Designing an antibody against a Nostoc oxidoreductase

Our target is an NAD(P)H-dependent oxidoreductase from Nostoc sp.: MPHFTPELDGDTLPTSVRDWRAVLEKYDGVIISTPEYAYGMPGVLKNALDWIVSSGELVGKPVATISASPSELGGSKAHASLVLTLTALAANLVEGGSVTISFIGKKLNANGELTDLNTVQSLKFLLDALVRGIIDNRK

Our starting antibody Fv, numbered sequentially along each chain, is: VH: EVQLQQSGAELVKPGASVKLSCTASGFTFKYYYMHWVKQRPEQGLEWIGRINTRFGLTKYDPKFQGKATITADTSSNAAYLQLSSLTSEDTAVYFCARDDGTLDYWGQGTLVTVSS VL: DIVLTQSPASLAVSLGQRATISCRASESVTSNGYKRLHWYQQKPGQPPKLLIYRASNLESGIPTRFSGSGSRTDFTLTINPVEADDVATYYCQQSSIYSVAFGGGTKLEIK

The predicted pose of the binder on its target:
Amino acid sequence: MPHFTPELDGDTLPTSVRDWRAVLEKYDGVIISTPEYAYGMPGVLKNALDWIVSSGELVGKPVATISASPSELGGSKAHASLVLTLTALAANLVEGGSVTISFIGKKLNANGELTDLNTVQSLKFLLDALVRGIIDNRK
Amino acid sequence: EVQLQQSGAELVKPGASVKLSCTASGFTFKYYYMHWVKQRPEQGLEWIGRINTRFGLTKYDPKFQGKATITADTSSNAAYLQLSSLTSEDTAVYFCARDDGTLDYWGQGTLVTVSS
Amino acid sequence: DIVLTQSPASLAVSLGQRATISCRASESVTSNGYKRLHWYQQKPGQPPKLLIYRASNLESGIPTRFSGSGSRTDFTLTINPVEADDVATYYCQQSSIYSVAFGGGTKLEIK
């Protein structure tokens, strides 16, 4: 996906951006997970979100957010940055749909499976909250 | 057309268990919550719990923890309510309802009578 | 847990008059602009029937003499004019991501 360029947002829209927008319109809800780089979300994620500012594919759309890092803060700065961007996009950040995972490396087994019961329960609650938000949008 | 067809009336003895069914048709079952609601004779509505049919995730009113077990089977498009250790307080009509943001479609109700 | 308190418990109203039913929540039932408060009618021997959703939206097929209003913790169902077919018990209901609750019900009779 190319870097966001306002001049390309129109008749010369890149194919990868058109496909990205089409995928977002197809689904009733979105889960966004992010690591933390320099206290923020990755630049590639921010760029993808920049391309949907004018077209509004996330407006009113139920969104749940996850941040994870090896640190005690669990990527909380990246999460805060993501929430601000999603708020500017007018996304529906569902109540109960946010999870920050501290010390992620200590919560996975050798197969990459979550072993921490509290984290598993938080993710289940997040999934349920997202489904609640999707169902609420139907009525 | 949306339909919720509930199993027939039950006459059971104290201490027994019963499993009620609610078979759904006319909609994509795994995209909705299913709820169970109790109504004792001449009484109000009591929420028992609900199930996220896609993920099998349940929530219960605390009064029904240990009394009620809600399950769902996406291959048969059915939700189930199991009631254990029945007493006379469990004599009621039990409704299932679909959740689309509201409880918009209800089954006809199943009468459970607990009689010694 | 959110507790819904309906008043009155029973109500007798003359045909053609206005009936007003109150539902008060122990905490706000409004989340992200959504008022998670709904109204149901139940006649004897029947399942409940949805009347009003999200406080003020009339369900398809429900007569316009039913209306709902309110926000946050205080909600009202209004039936105007009351007709004989409206003899029933009325319930408010809330749903959160955590739980569901019903009000205690209000029995409407014709005077």

Every structure and outcome here comes from prediction, and none has been measured.

In round one we change heavy-chain D to E at position 99, light-chain S to Y at 31 and light-chain N to S at 32. With these in place, the binder is predicted to fall far below the starting design, our reference. Heavy-chain D99 forms a salt bridge with target R132, while light-chain S31 grazes target E95 and light-chain N32 has no lasting contact. The variant cannot be placed reliably, and we cannot single out one mutation.

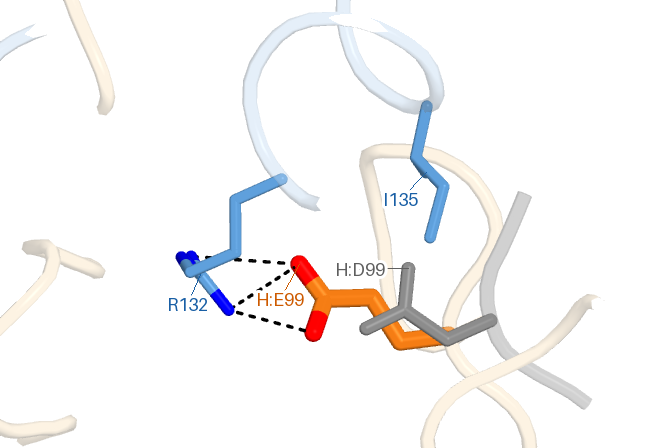
Heavy-chain D to E at position 99 beside target R132 and I135, with the old side chain gray, the new orange and target residues blue. In every panel, a dashed line is a polar contact in that particular model; the text follows the consensus of the predictions, so the two can differ.

Round two tries heavy-chain L to Y at position 57. Its estimated affinity is close to that of the reference. Both side chains rest against target K124 and D128, so the ring seems to add little. We keep leucine.

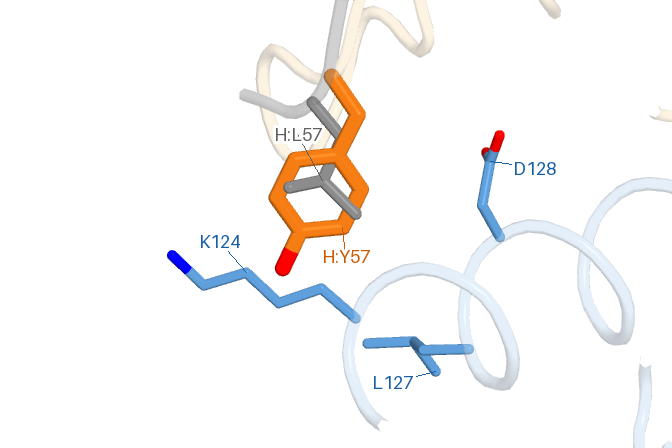
Heavy-chain L to Y at position 57, with target K124, L127 and D128.

Round three is heavy-chain Y to R at position 31. Its predicted standing is above the reference. Arginine keeps the backbone hydrogen bond to target R138, lies against that residue despite their shared charge, and adds a salt bridge to target D28, plausibly the source of the gain. Heavy-chain F55 also picks up target L127. This becomes our reference.

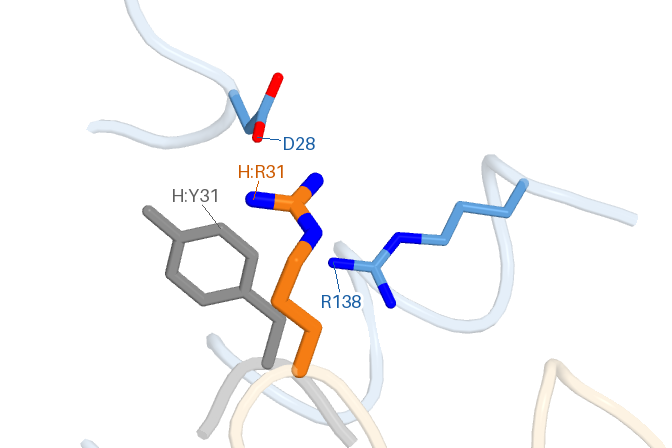
Heavy-chain Y to R at position 31, with target D28 and R138.

In round four, given light-chain Y to V at position 98, predicted binding stays level. Tyrosine leans on target F125 and valine makes no lasting contact, which suggests that this packing is dispensable. The reference stays.

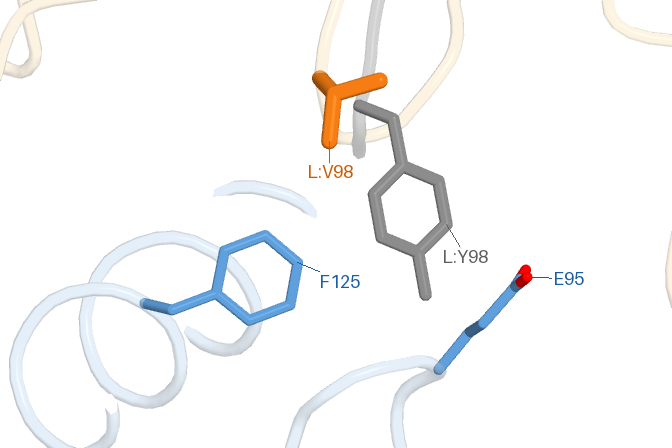
Light-chain Y to V at position 98, with target E95 and F125.

Round five pairs heavy-chain R to E at position 31 with heavy-chain Y to R at 33. We expect much looser binding. In the reference, heavy-chain R31 pairs with target D28, and heavy-chain Y33 lies across target D128, V131, R132 and I135. The variant has no dependable placement, but glutamate near target D28 and arginine near target R132 could both be repelled. We keep neither.

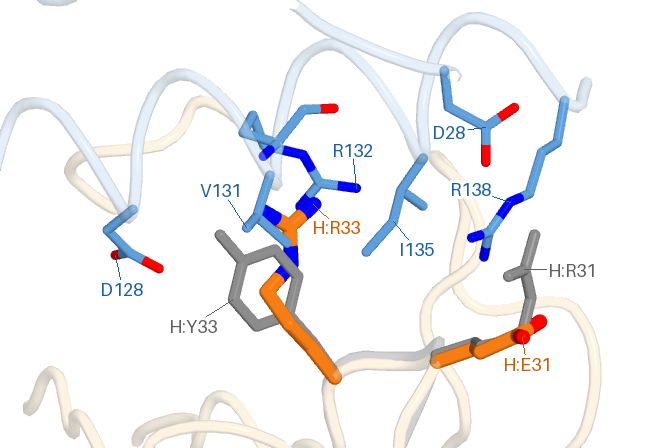
Heavy-chain R to E at position 31 and Y to R at 33, overlaid on the earlier pose, with target D28, D128, R132 and R138.

Round six changes only heavy-chain D to S at position 99. With serine in place, the binder is predicted to underperform the reference badly. Neutral serine cannot reproduce the salt bridge to target R132, and no convincing complex emerges. Both replacements tried here accompany large losses, so aspartate stays.

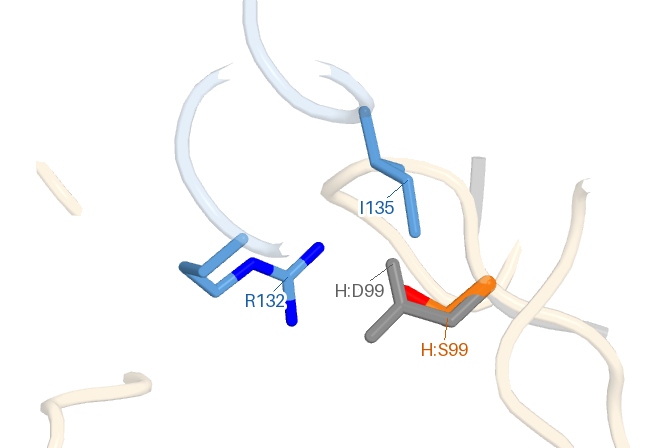
Heavy-chain D to S at position 99, overlaid on the earlier pose, with target R132 and I135.

Round seven combines heavy-chain L to I at position 57, light-chain S to D at 95 and light-chain I to L at 97. Estimated affinity is far lower. In the reference, heavy-chain L57 meets target K124 and D128, light-chain I97 meets target E95, F125 and R132, and light-chain S95 has no stable target partner. The added charge might be disruptive, but without a trustworthy placement we cannot tell. We discard the set.

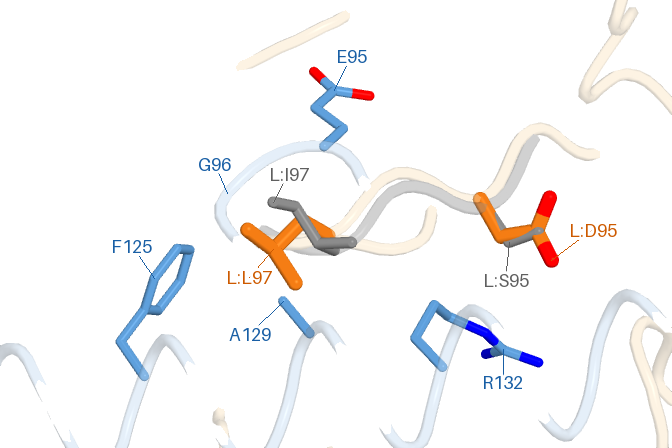
Light-chain S to D at position 95 and I to L at 97, overlaid on the earlier pose, with target E95, F125, A129 and R132.

Round eight is light-chain Y to N at position 53, in the framework. In the predictions, it matches the reference. Tyrosine presses against target K139 and the smaller asparagine only brushes it, so this contact appears to matter little. The reference is unchanged.

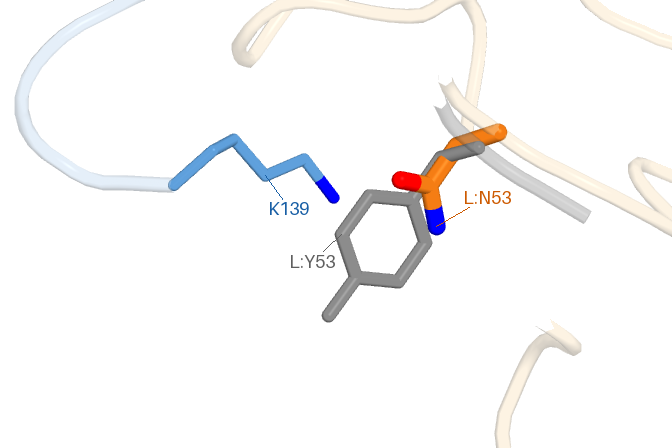
Light-chain Y to N at position 53, with target K139.

In round nine, given heavy-chain Y to F at position 33 and light-chain I to L at 97, predicted binding rises. Without the hydroxyl, phenylalanine gives up hydrogen bonds to target D128 and the backbone of target R132, yet still covers target V131, R132 and I135. Leucine keeps isoleucine's partners and adds target A129. A better nonpolar fit may explain the gain, though we cannot divide the credit. Both mutations enter the reference.

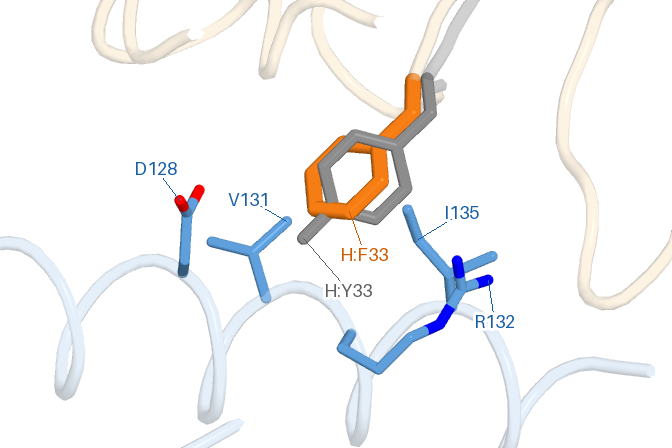
Heavy-chain Y to F at position 33, with target D128, V131, R132 and I135.

Round ten takes heavy-chain F to I at position 33 and light-chain Y to W at 98. We expect looser binding. Isoleucine retains target V131 and I135 but loses target R132, while tryptophan meets target F125 as tyrosine does. Heavy-chain D100 also stops packing against target K139. The missing ring at heavy-chain 33 is a plausible cause, and we keep the reference.

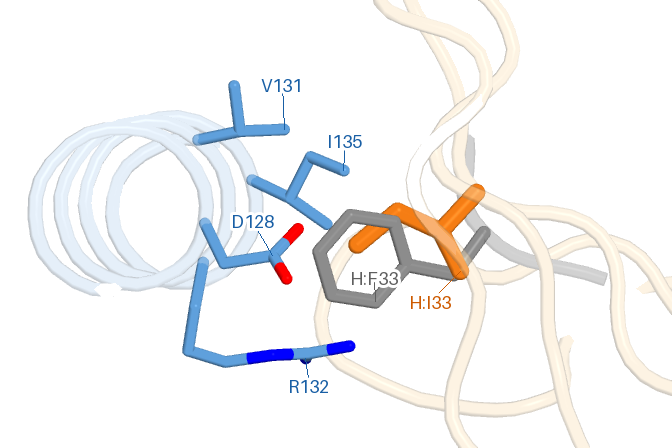
Heavy-chain F to I at position 33, with target D128, V131, R132 and I135.

Round eleven brings heavy-chain T to S at position 102, light-chain T to I at 30 and light-chain Y to S at 98. With these in place, the binder is predicted to outperform the reference. The mutated sites hardly explain why: heavy-chain 102 still skims target K139, light-chain 30 still has no lasting contact, and light-chain 98 nearly lets go of target F125.

Elsewhere, heavy-chain F33 gains target D128, heavy-chain L57 gains target L127, and light-chain S31 hydrogen-bonds to target R132. Salt bridges disappear between heavy-chain D99 and target R132, and between light-chain E59 and target K139. Perhaps the interface settles differently, and perhaps heavy-chain D99 matters for more than its bridge. We carry all three mutations forward.

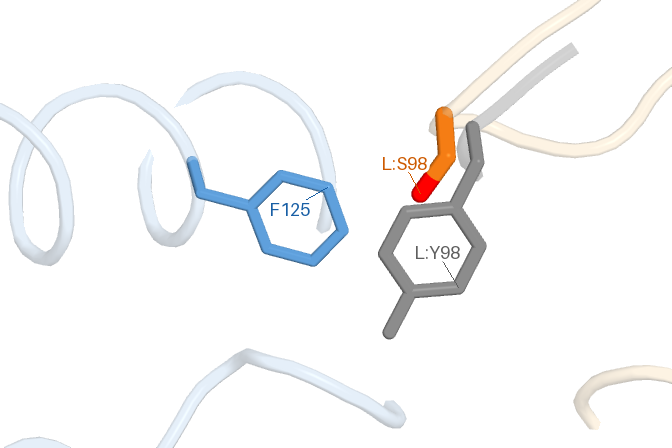
Light-chain Y to S at position 98, with target F125.

Round twelve makes two heavy-chain mutations, R to K at position 31 and L to I at 57. Estimated affinity is close to the reference's. Heavy-chain R31 by now lacks its bridge to target D28, and lysine preserves its backbone hydrogen bond and packing with target R138. Isoleucine likewise preserves contact with target K124, L127 and D128. The reference stands.

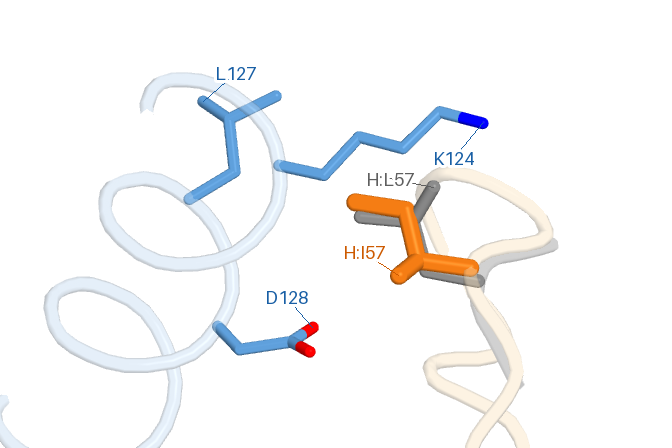
Heavy-chain L to I at position 57, with target K124, L127 and D128.

Round thirteen pairs heavy-chain R to K at position 31 with heavy-chain F to Y at 33. Its predicted standing is below the reference. Lysine keeps only the backbone bond to target R138. Tyrosine regains hydrogen bonds to target D128 but loses packing with target R132, and light-chain S31 loses a hydrogen bond to target E95. Since lysine is tolerated in round twelve, suspicion falls on the hydroxyl, although it is not tested alone. We take neither.

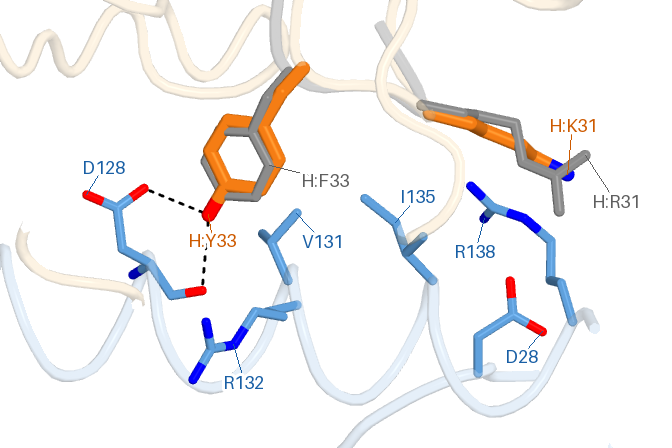
Heavy-chain R to K at position 31 and F to Y at 33, with target D28, D128, R132 and R138.

In round fourteen, given heavy-chain R to E at position 31, N to V at 52 and F to L at 55, predicted binding drops sharply. Glutamate retains just the backbone bond to target R138. Valine trades a hydrogen bond to target D128 for contact with target V131, and leucine scarcely reaches target L127 and V131, which the ring covers. The contacts gained in round eleven vanish, and the salt bridges lost there return without rescuing the design. We leave this set behind.

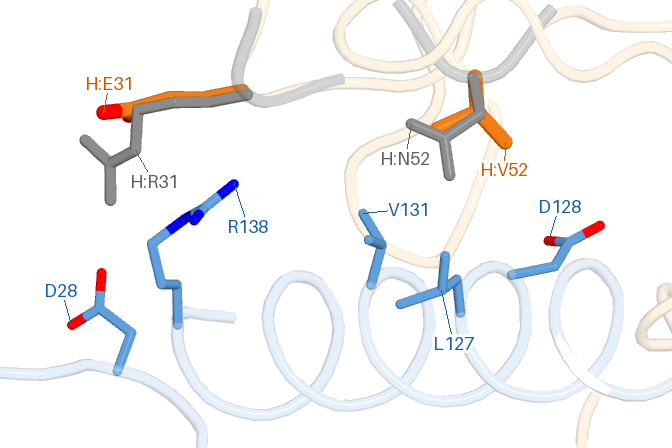
Heavy-chain R to E at position 31 and N to V at 52, with target D28, D128, V131 and R138.

Round fifteen combines heavy-chain Y to G at position 32, heavy-chain R to G at 50 and light-chain S to R at 98. We expect looser binding. Heavy-chain 32 and light-chain 98 make only glancing contacts before and after, but glycine at heavy-chain 50 removes a salt bridge to target D128, a plausible cost. Heavy-chain R31 and L57 also lose some packing. Heavy-chain D99 regains its bridge, and heavy-chain D100 switches its own from target K139 to R138. The reference stays.

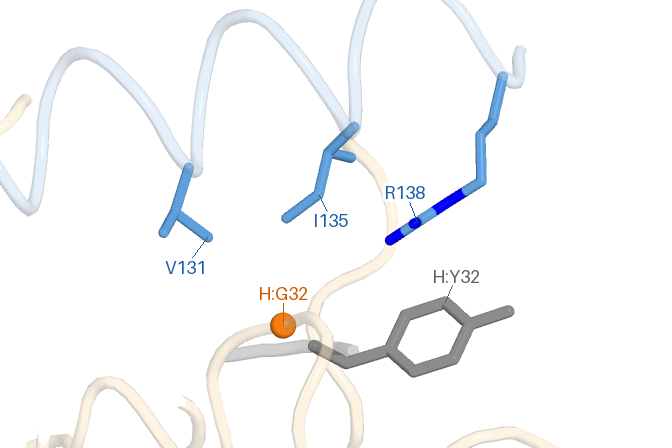
Heavy-chain Y to G at position 32, with target V131, I135 and R138.

Our best design is therefore the one from round eleven, predicted to bind far better than the start, with a confidently modelled interface. It carries heavy-chain R31, F33 and S102, and light-chain I30, L97 and S98: VH: EVQLQQSGAELVKPGASVKLSCTASGFTFKRYFMHWVKQRPEQGLEWIGRINTRFGLTKYDPKFQGKATITADTSSNAAYLQLSSLTSEDTAVYFCARDDGSLDYWGQGTLVTVSS VL: DIVLTQSPASLAVSLGQRATISCRASESVISNGYKRLHWYQQKPGQPPKLLIYRASNLESGIPTRFSGSGSRTDFTLTINPVEADDVATYYCQQSSLSSVAFGGGTKLEIK

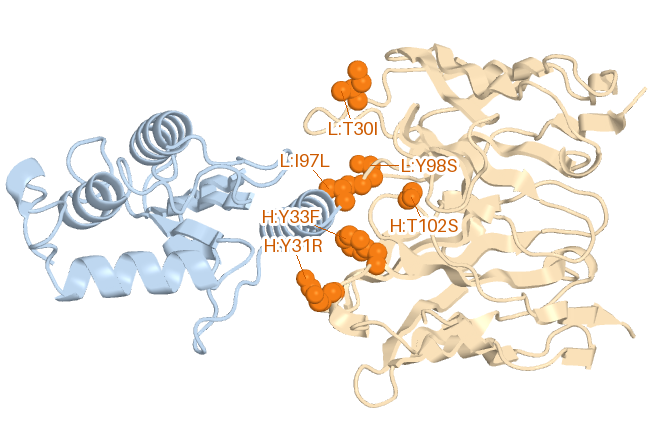
The final complex, with the target pale blue, the binder pale orange and side chains that differ from the start as orange spheres.

So what does this target want? The predictions favor nonpolar cover along its helix from K124 to I135: phenylalanines at heavy-chain 33 and 55, leucine at light-chain 97, and a sizeable hydrophobic residue at the more tolerant heavy-chain 57. Around that patch they favor polar partners, with heavy-chain R50 and N52 for target D128, light-chain S31 for target E95 and R132, light-chain R36 and R54 for target D136, and heavy-chain D100 for target K139, though none of these is tested alone. They also favor a long, positive side chain at heavy-chain 31 and aspartate at heavy-chain 99, while the rings at light-chain 53 and 98 look dispensable.

The clearest predicted hazard is replacing heavy-chain D99. The combined mutations also argue against glutamate at heavy-chain 31, removing the ring or restoring the hydroxyl at heavy-chain 33, and stripping target D128 of its partners at heavy-chain 50 and 52.